# Substitutions in a minibinder against a Caulobacter antibiotic biosynthesis monooxygenase

The binder covered a surface of the antibiotic biosynthesis monooxygenase from an unclassified Caulobacter where an arginine-bearing helix runs into a largely hydrophobic loop. All structures and binding effects described here were computed, and none was measured.

Target sequence: METRVAIQAAFAPLPGQEAQVETVLRRMVGFTRAEPGCRRYDLFRTEAGFLLHEVYDDQAALEAHRAAGYFADYRRDIVPLLAWPITVTALAPLDAAAGNAAVDGVFGG

Starting minibinder, with 79 residues and three helices: MPLTEEEINERLFVLNERLQDARDRGSSSPEIIELLKEYVALQADYKGGGMSPEDKAKLMRAYARFLRDAAARPDEDQQ

Predicted complex (target, then binder):
Amino acid sequence: METRVAIQAAFAPLPGQEAQVETVLRRMVGFTRAEPGCRRYDLFRTEAGFLLHEVYDDQAALEAHRAAGYFADYRRDIVPLLAWPITVTALAPLDAAAGNAAVDGVFGG
Amino acid sequence: MPLTEEEINERLFVLNERLQDARDRGSSSPEIIELLKEYVALQADYKGGGMSPEDKAKLMRAYARFLRDAAARPDEDQQ
């Protein structure tokens, strides 16, 4: 049994590229949530741009996500649109919801 | 000779991948800072050519802050 893996990815679009960045990220939401090892993949708008909060079953699940063909496609599509490199922060879960349960309804209302 | 858009995009992609790999390894600041400087120069010069002077100045201040923060994470002290 491996420990859950959580990361945060932050994106700062170039001026005028915000909509294109969102389009790429929304496509990634669709692909990534279909991965058997993905527990959470939430997209947020921030003052600087966008943020993804990602949770995977274990390190192998994260590596499978990064090995997917659509992962490379997304990185090629999105990086030229950013003012700043993608900022990835590892998160150590201390208390995290199980994912697909009723807890998800709390975020949506 | 000026770089084509395709060449610039490829360089940005490679720099981003190297940066992500270095961060995943907990790499030291000197490599990360040099990669960030190259990324910032390429992106600001290439994509910022149509920016207002005010927007360009904001972008450059954000880059400088990021570079200072990256250098200030010296838990990987060279001792």

The binder's first helix lay along target R75, R76, V79 and P80, while its second and third helices met the loop around target W84. In each round, a script made one substitution in the template, the best design up to that point.

## Round 1: N16Y

N16Y, in the first helix, left predicted binding about the same and was not kept. Asparagine had touched target V79 and I86 and hydrogen-bonded to the I86 backbone. Tyrosine gave up that bond but formed one with target R75 and reached P85, apparently an even exchange.

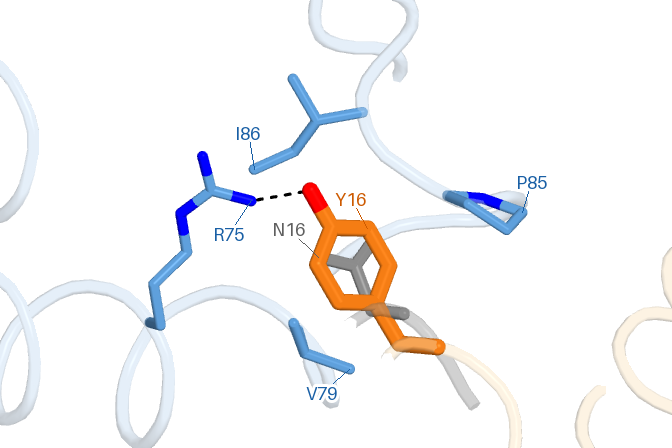
N16Y, with the old side chain in gray, the new one in orange, and target R75, V79, P85 and I86 in blue. Each close-up shows one of several predicted models, with close polar atoms joined by dashes; the discussion ignores those that don't recur across predictions.

## Round 2: L67W

The third-helix substitution L67W was computed to be unfavorable. Leucine had only grazed target W84, and with tryptophan the binder could not be placed reliably. The bulky indole may have crowded the binder's own helices.

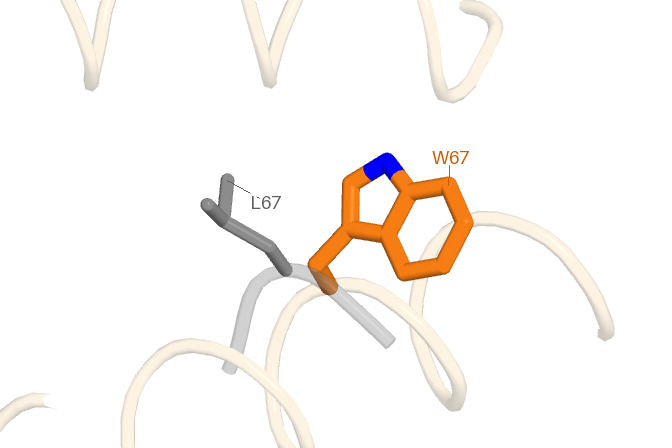
L67W overlaid on the template's pose, with no target residue near enough to draw.

## Round 3: Y39R

Y39R, in the second helix, was predicted to weaken binding. Tyrosine had rested against target V79, W84 and P85 and hydrogen-bonded to the V79 backbone. Arginine gave no dependable complex, plausibly because its charge suited these nonpolar surroundings poorly.

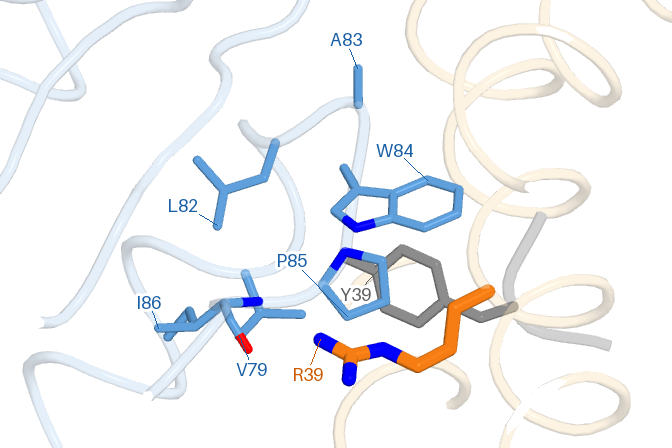
Y39R overlaid on the template's pose, beside target V79 and L82 through I86.

## Round 4: N16F

With N16F, the design was less likely to bind, by the model. Phenylalanine could not replace asparagine's hydrogen bond to target I86, and the binding mode became uncertain. Since tyrosine had been tolerated, the missing polar group seemed a likelier cause than ring size.

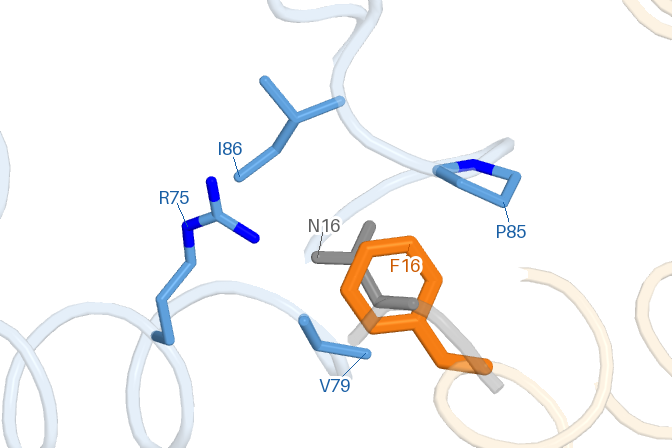
N16F beside target R75, V79, P85 and I86.

## Round 5: E10A

E10A, in the first helix, was computed to be neutral, so the template stood. Glutamate had formed a salt bridge with target R76, whereas alanine made no lasting contact. The bridge probably contributed little, as is common where water competes for charged groups.

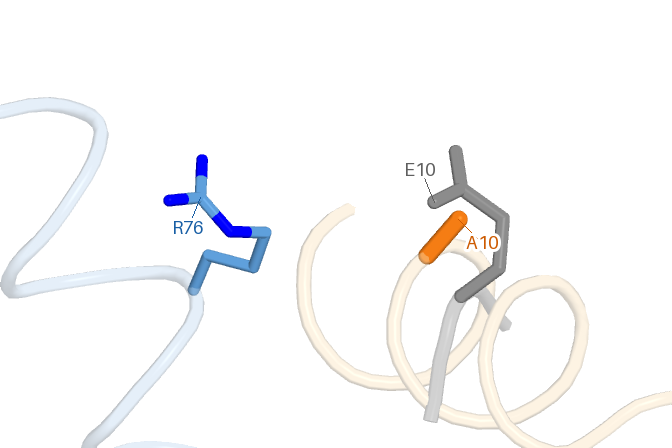
E10A near target R76.

## Round 6: D24Y

Predicted binding hardly changed with D24Y, which was not adopted. This first-helix aspartate had paired with target R66, while tyrosine merely brushed Q59. Elsewhere, binder K47 replaced Q43 in bonding to the target P80 backbone.

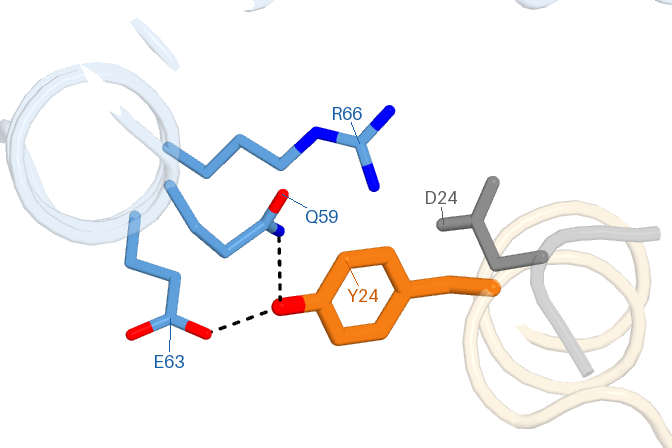
D24Y with target Q59, E63 and R66.

## Round 7: Y39E

Y39E made binding less likely, by the model. The ring that had met target V79, W84 and P85 was gone, and no convincing bound arrangement emerged. Together with the arginine result, this suggested that the site disfavored either charge.

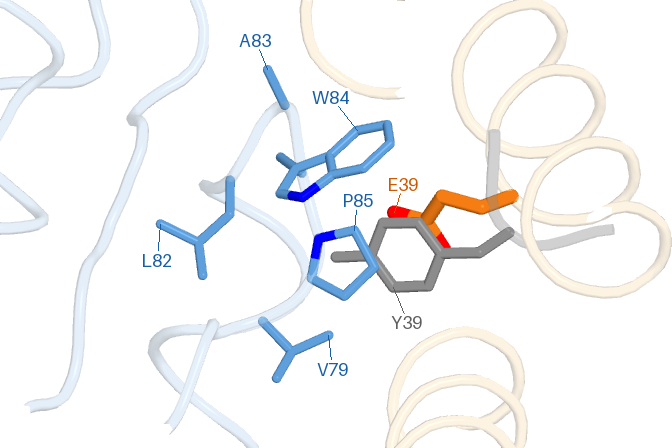
Y39E superposed on the template's pose, near target V79 and L82 through P85.

## Round 8: Q20E

Q20E, in the first helix, had no appreciable effect on predicted binding and was set aside. Glutamine had lightly touched target R75 and V88, and glutamate formed a salt bridge with R75. Binder E17 already paired with that arginine, perhaps leaving little for a second acid to add.

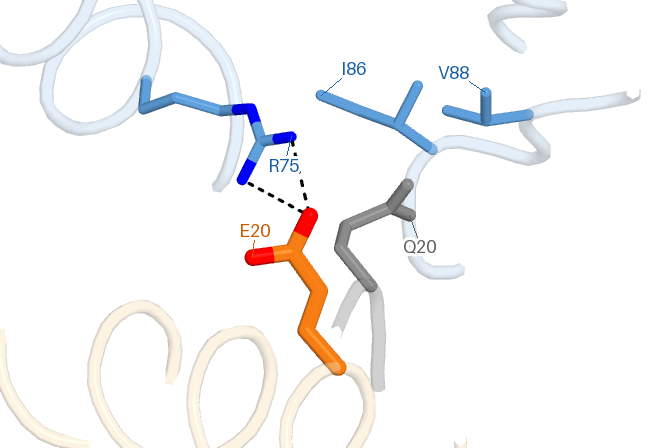
Q20E beside target R75, I86 and V88.

## Round 9: L67I

L67I was computed to be neutral, and leucine stayed. Isoleucine lost the marginal contact with target W84, which suggested that tryptophan's earlier penalty had come from its bulk and not from losing that contact.

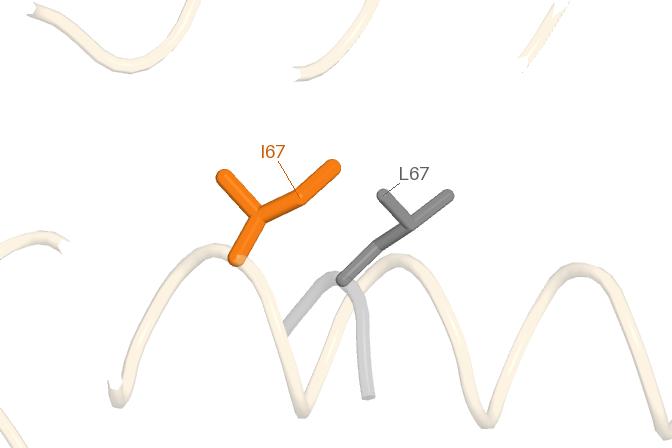
L67I, with no target residue within drawing range.

## Round 10: Y39L

Y39L was predicted to weaken binding. Leucine remained hydrophobic, yet the binder no longer had a well-defined position on the target. A shorter, branched side chain presumably could not span target V79, W84 and P85 as the flat ring had.

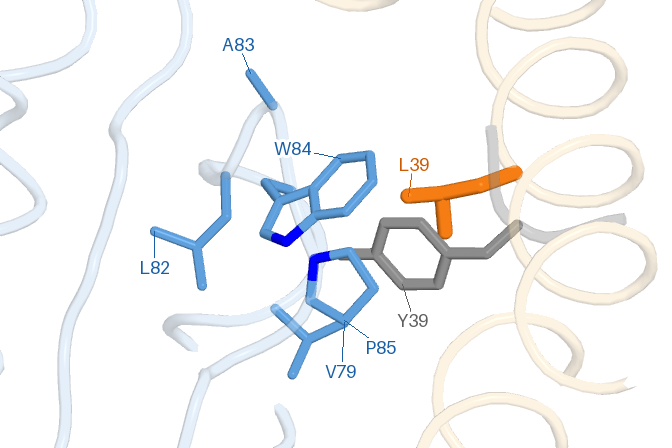
Y39L overlaid on the template's pose, with target V79 and L82 through P85.

## Round 11: Y39F

Y39F was predicted to strengthen binding greatly, and this variant became the template. Phenylalanine kept the contacts with target V79, W84 and P85 but lost the hydrogen bond to V79, while binder K47 gained one to the target P80 backbone. Burying tyrosine's hydroxyl may have cost more than its hydrogen bond returned.

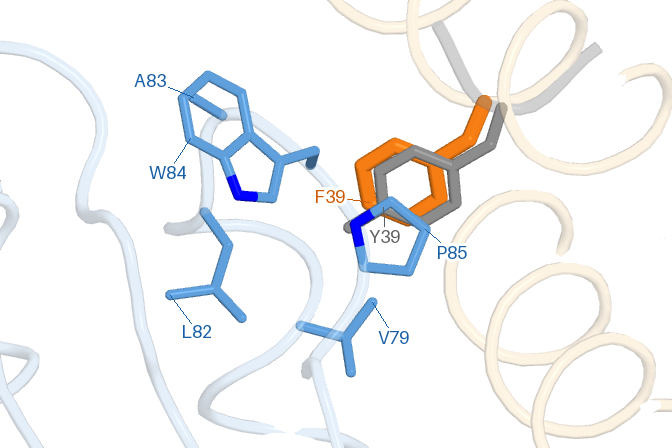
Y39F against target V79 and L82 through P85.

## Round 12: E10D

On the new template, E10D left computed binding essentially unchanged and was not retained. The shorter acid lost the salt bridge with target R76, which again appeared dispensable.

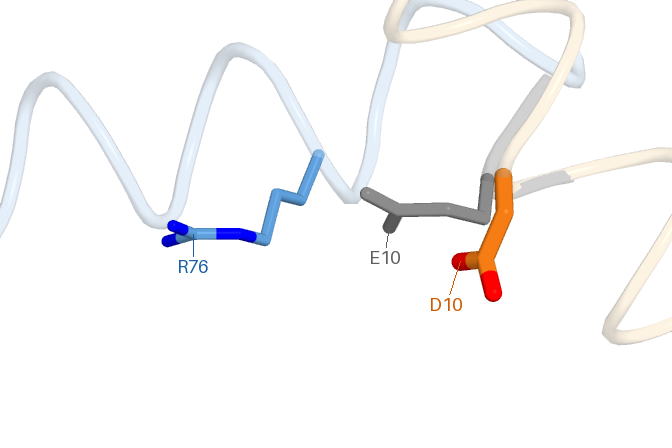
E10D near target R76.

## Round 13: F39M

F39M was computed to be strongly unfavorable. Phenylalanine had fitted against target V79, W84 and P85, but methionine yielded no trustworthy placement. As with leucine, hydrophobicity without a ring seemed insufficient.

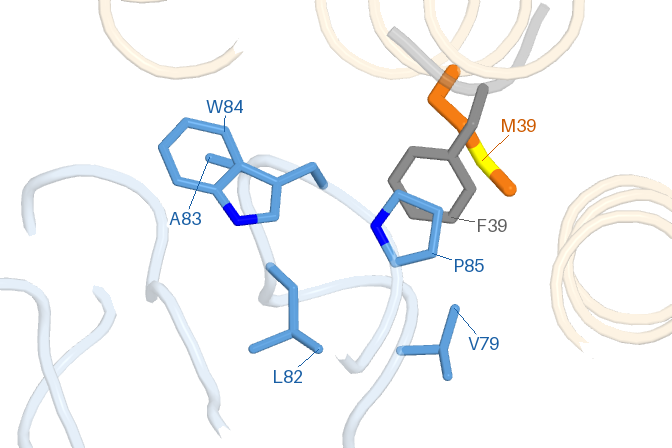
F39M superposed on the template's pose, beside target V79 and L82 through P85.

## Round 14: V40K

The second-helix substitution V40K made the design far less likely to bind, by the model. Valine had only skimmed target A83 and W84, yet lysine left the complex poorly defined. A long, charged side chain probably could not be accommodated so near the hydrophobic loop.

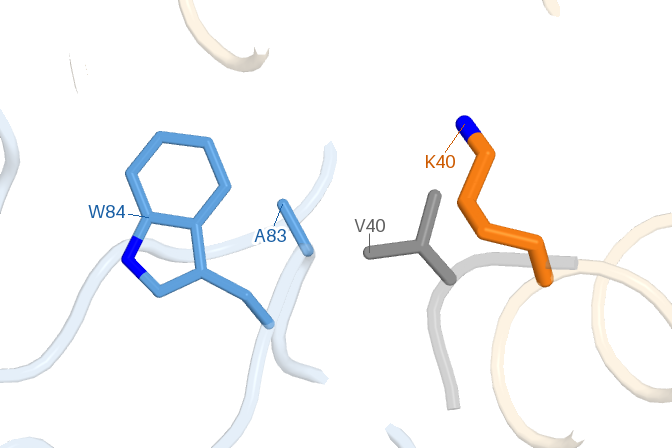
V40K overlaid on the template's pose, next to target A83 and W84.

## Round 15: F39H

F39H was predicted to weaken binding sharply. Histidine still met target W84 and P85 but lost V79. Its ring, although aromatic, was probably too small and polar for this site.

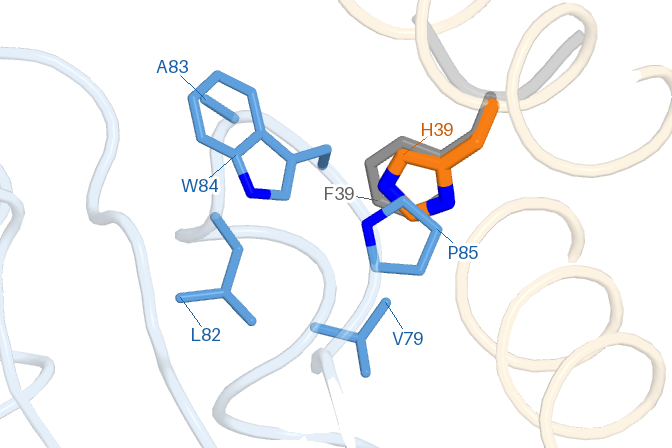
F39H with target V79 and L82 through P85.

## Round 16: G49P

G49P, in the loop between the second and third helices, was computed to be favorable and joined Y39F in the template. Glycine had made no persistent target contact. Proline just reached target Q17, and binder V40 settled against target W84. Proline restricts the backbone, so a stiffer loop may have mattered more than its faint direct contact.

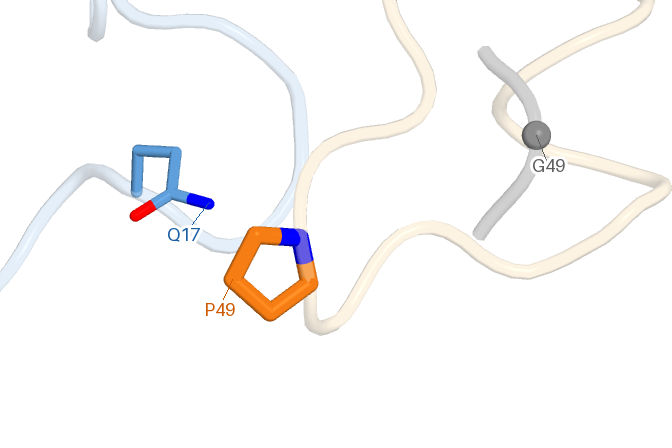
G49P near target Q17, with the previous binder overlaid on the new pose.

## Round 17: A62I

A62I, in the third helix, lowered the modelled likelihood of binding. Alanine had grazed target W84, whereas isoleucine held no stable target contact. Binder Y63 parted from target W84 and binder M51 from target L14, while binder L36 and L59 gained contacts. The larger side chain may have shifted the helices.

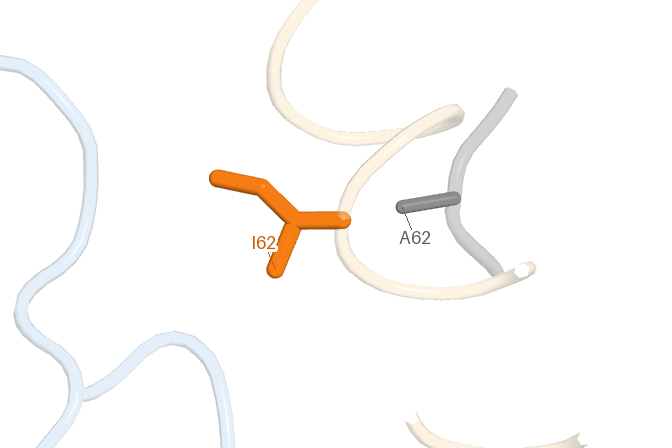
A62I, with no target residue close enough to show.

## Round 18: F66K

F66K, also in the third helix, was predicted to weaken binding. Lysine still lay against target W84 but probably supported it less well than a ring. Binder Q20 also lost its hydrogen bond to target I86, and binder V40 and M51 drew away from target W84 and L14, respectively.

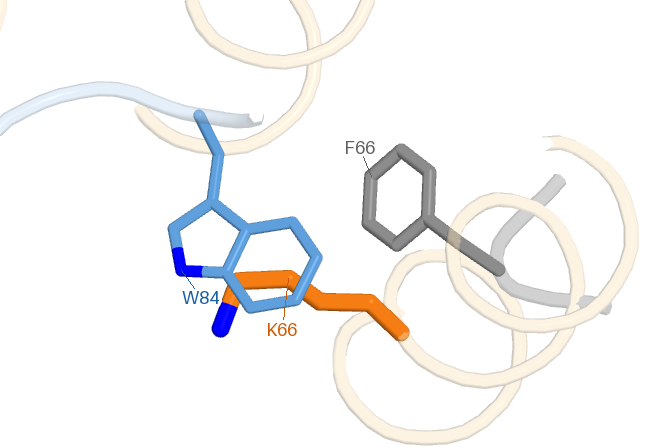
F66K beside target W84.

## The final design and the target's preferences

The best design combined Y39F and G49P: MPLTEEEINERLFVLNERLQDARDRGSSSPEIIELLKEFVALQADYKGPGMSPEDKAKLMRAYARFLRDAAARPDEDQQ

It was far more likely to bind than the starting design, by the model, and its interface was predicted with confidence.

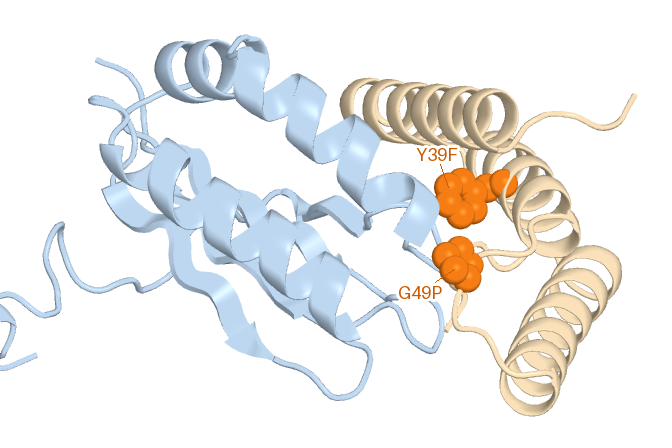
The final complex, with the target in pale blue, the binder in pale orange, and the side chains from Y39F and G49P as orange spheres.

Above all, the predictions favored a nonpolar aromatic ring at binder position 39, facing target V79, W84 and P85. Phenylalanine outperformed tyrosine, and histidine, aliphatic and charged replacements were all unfavorable. Around target W84, they preferred valine at binder position 40 and phenylalanine at 66 to lysine, and a small alanine at 62 to isoleucine. Proline was favored over glycine at loop position 49.

On the binder's first helix, position 16 appeared to need a side chain capable of hydrogen bonding, while salt bridges from positions 10, 20 and 24 made little predicted difference. Binder F13 lay against target R75 and R76, and binder Q43 and Y63 bonded to the target backbone, although none of the three was varied. Overall, the predictions favored a close hydrophobic fit around the target's W84 loop, avoiding charge at binder positions 39, 40 and 66 and added bulk at 62 and 67.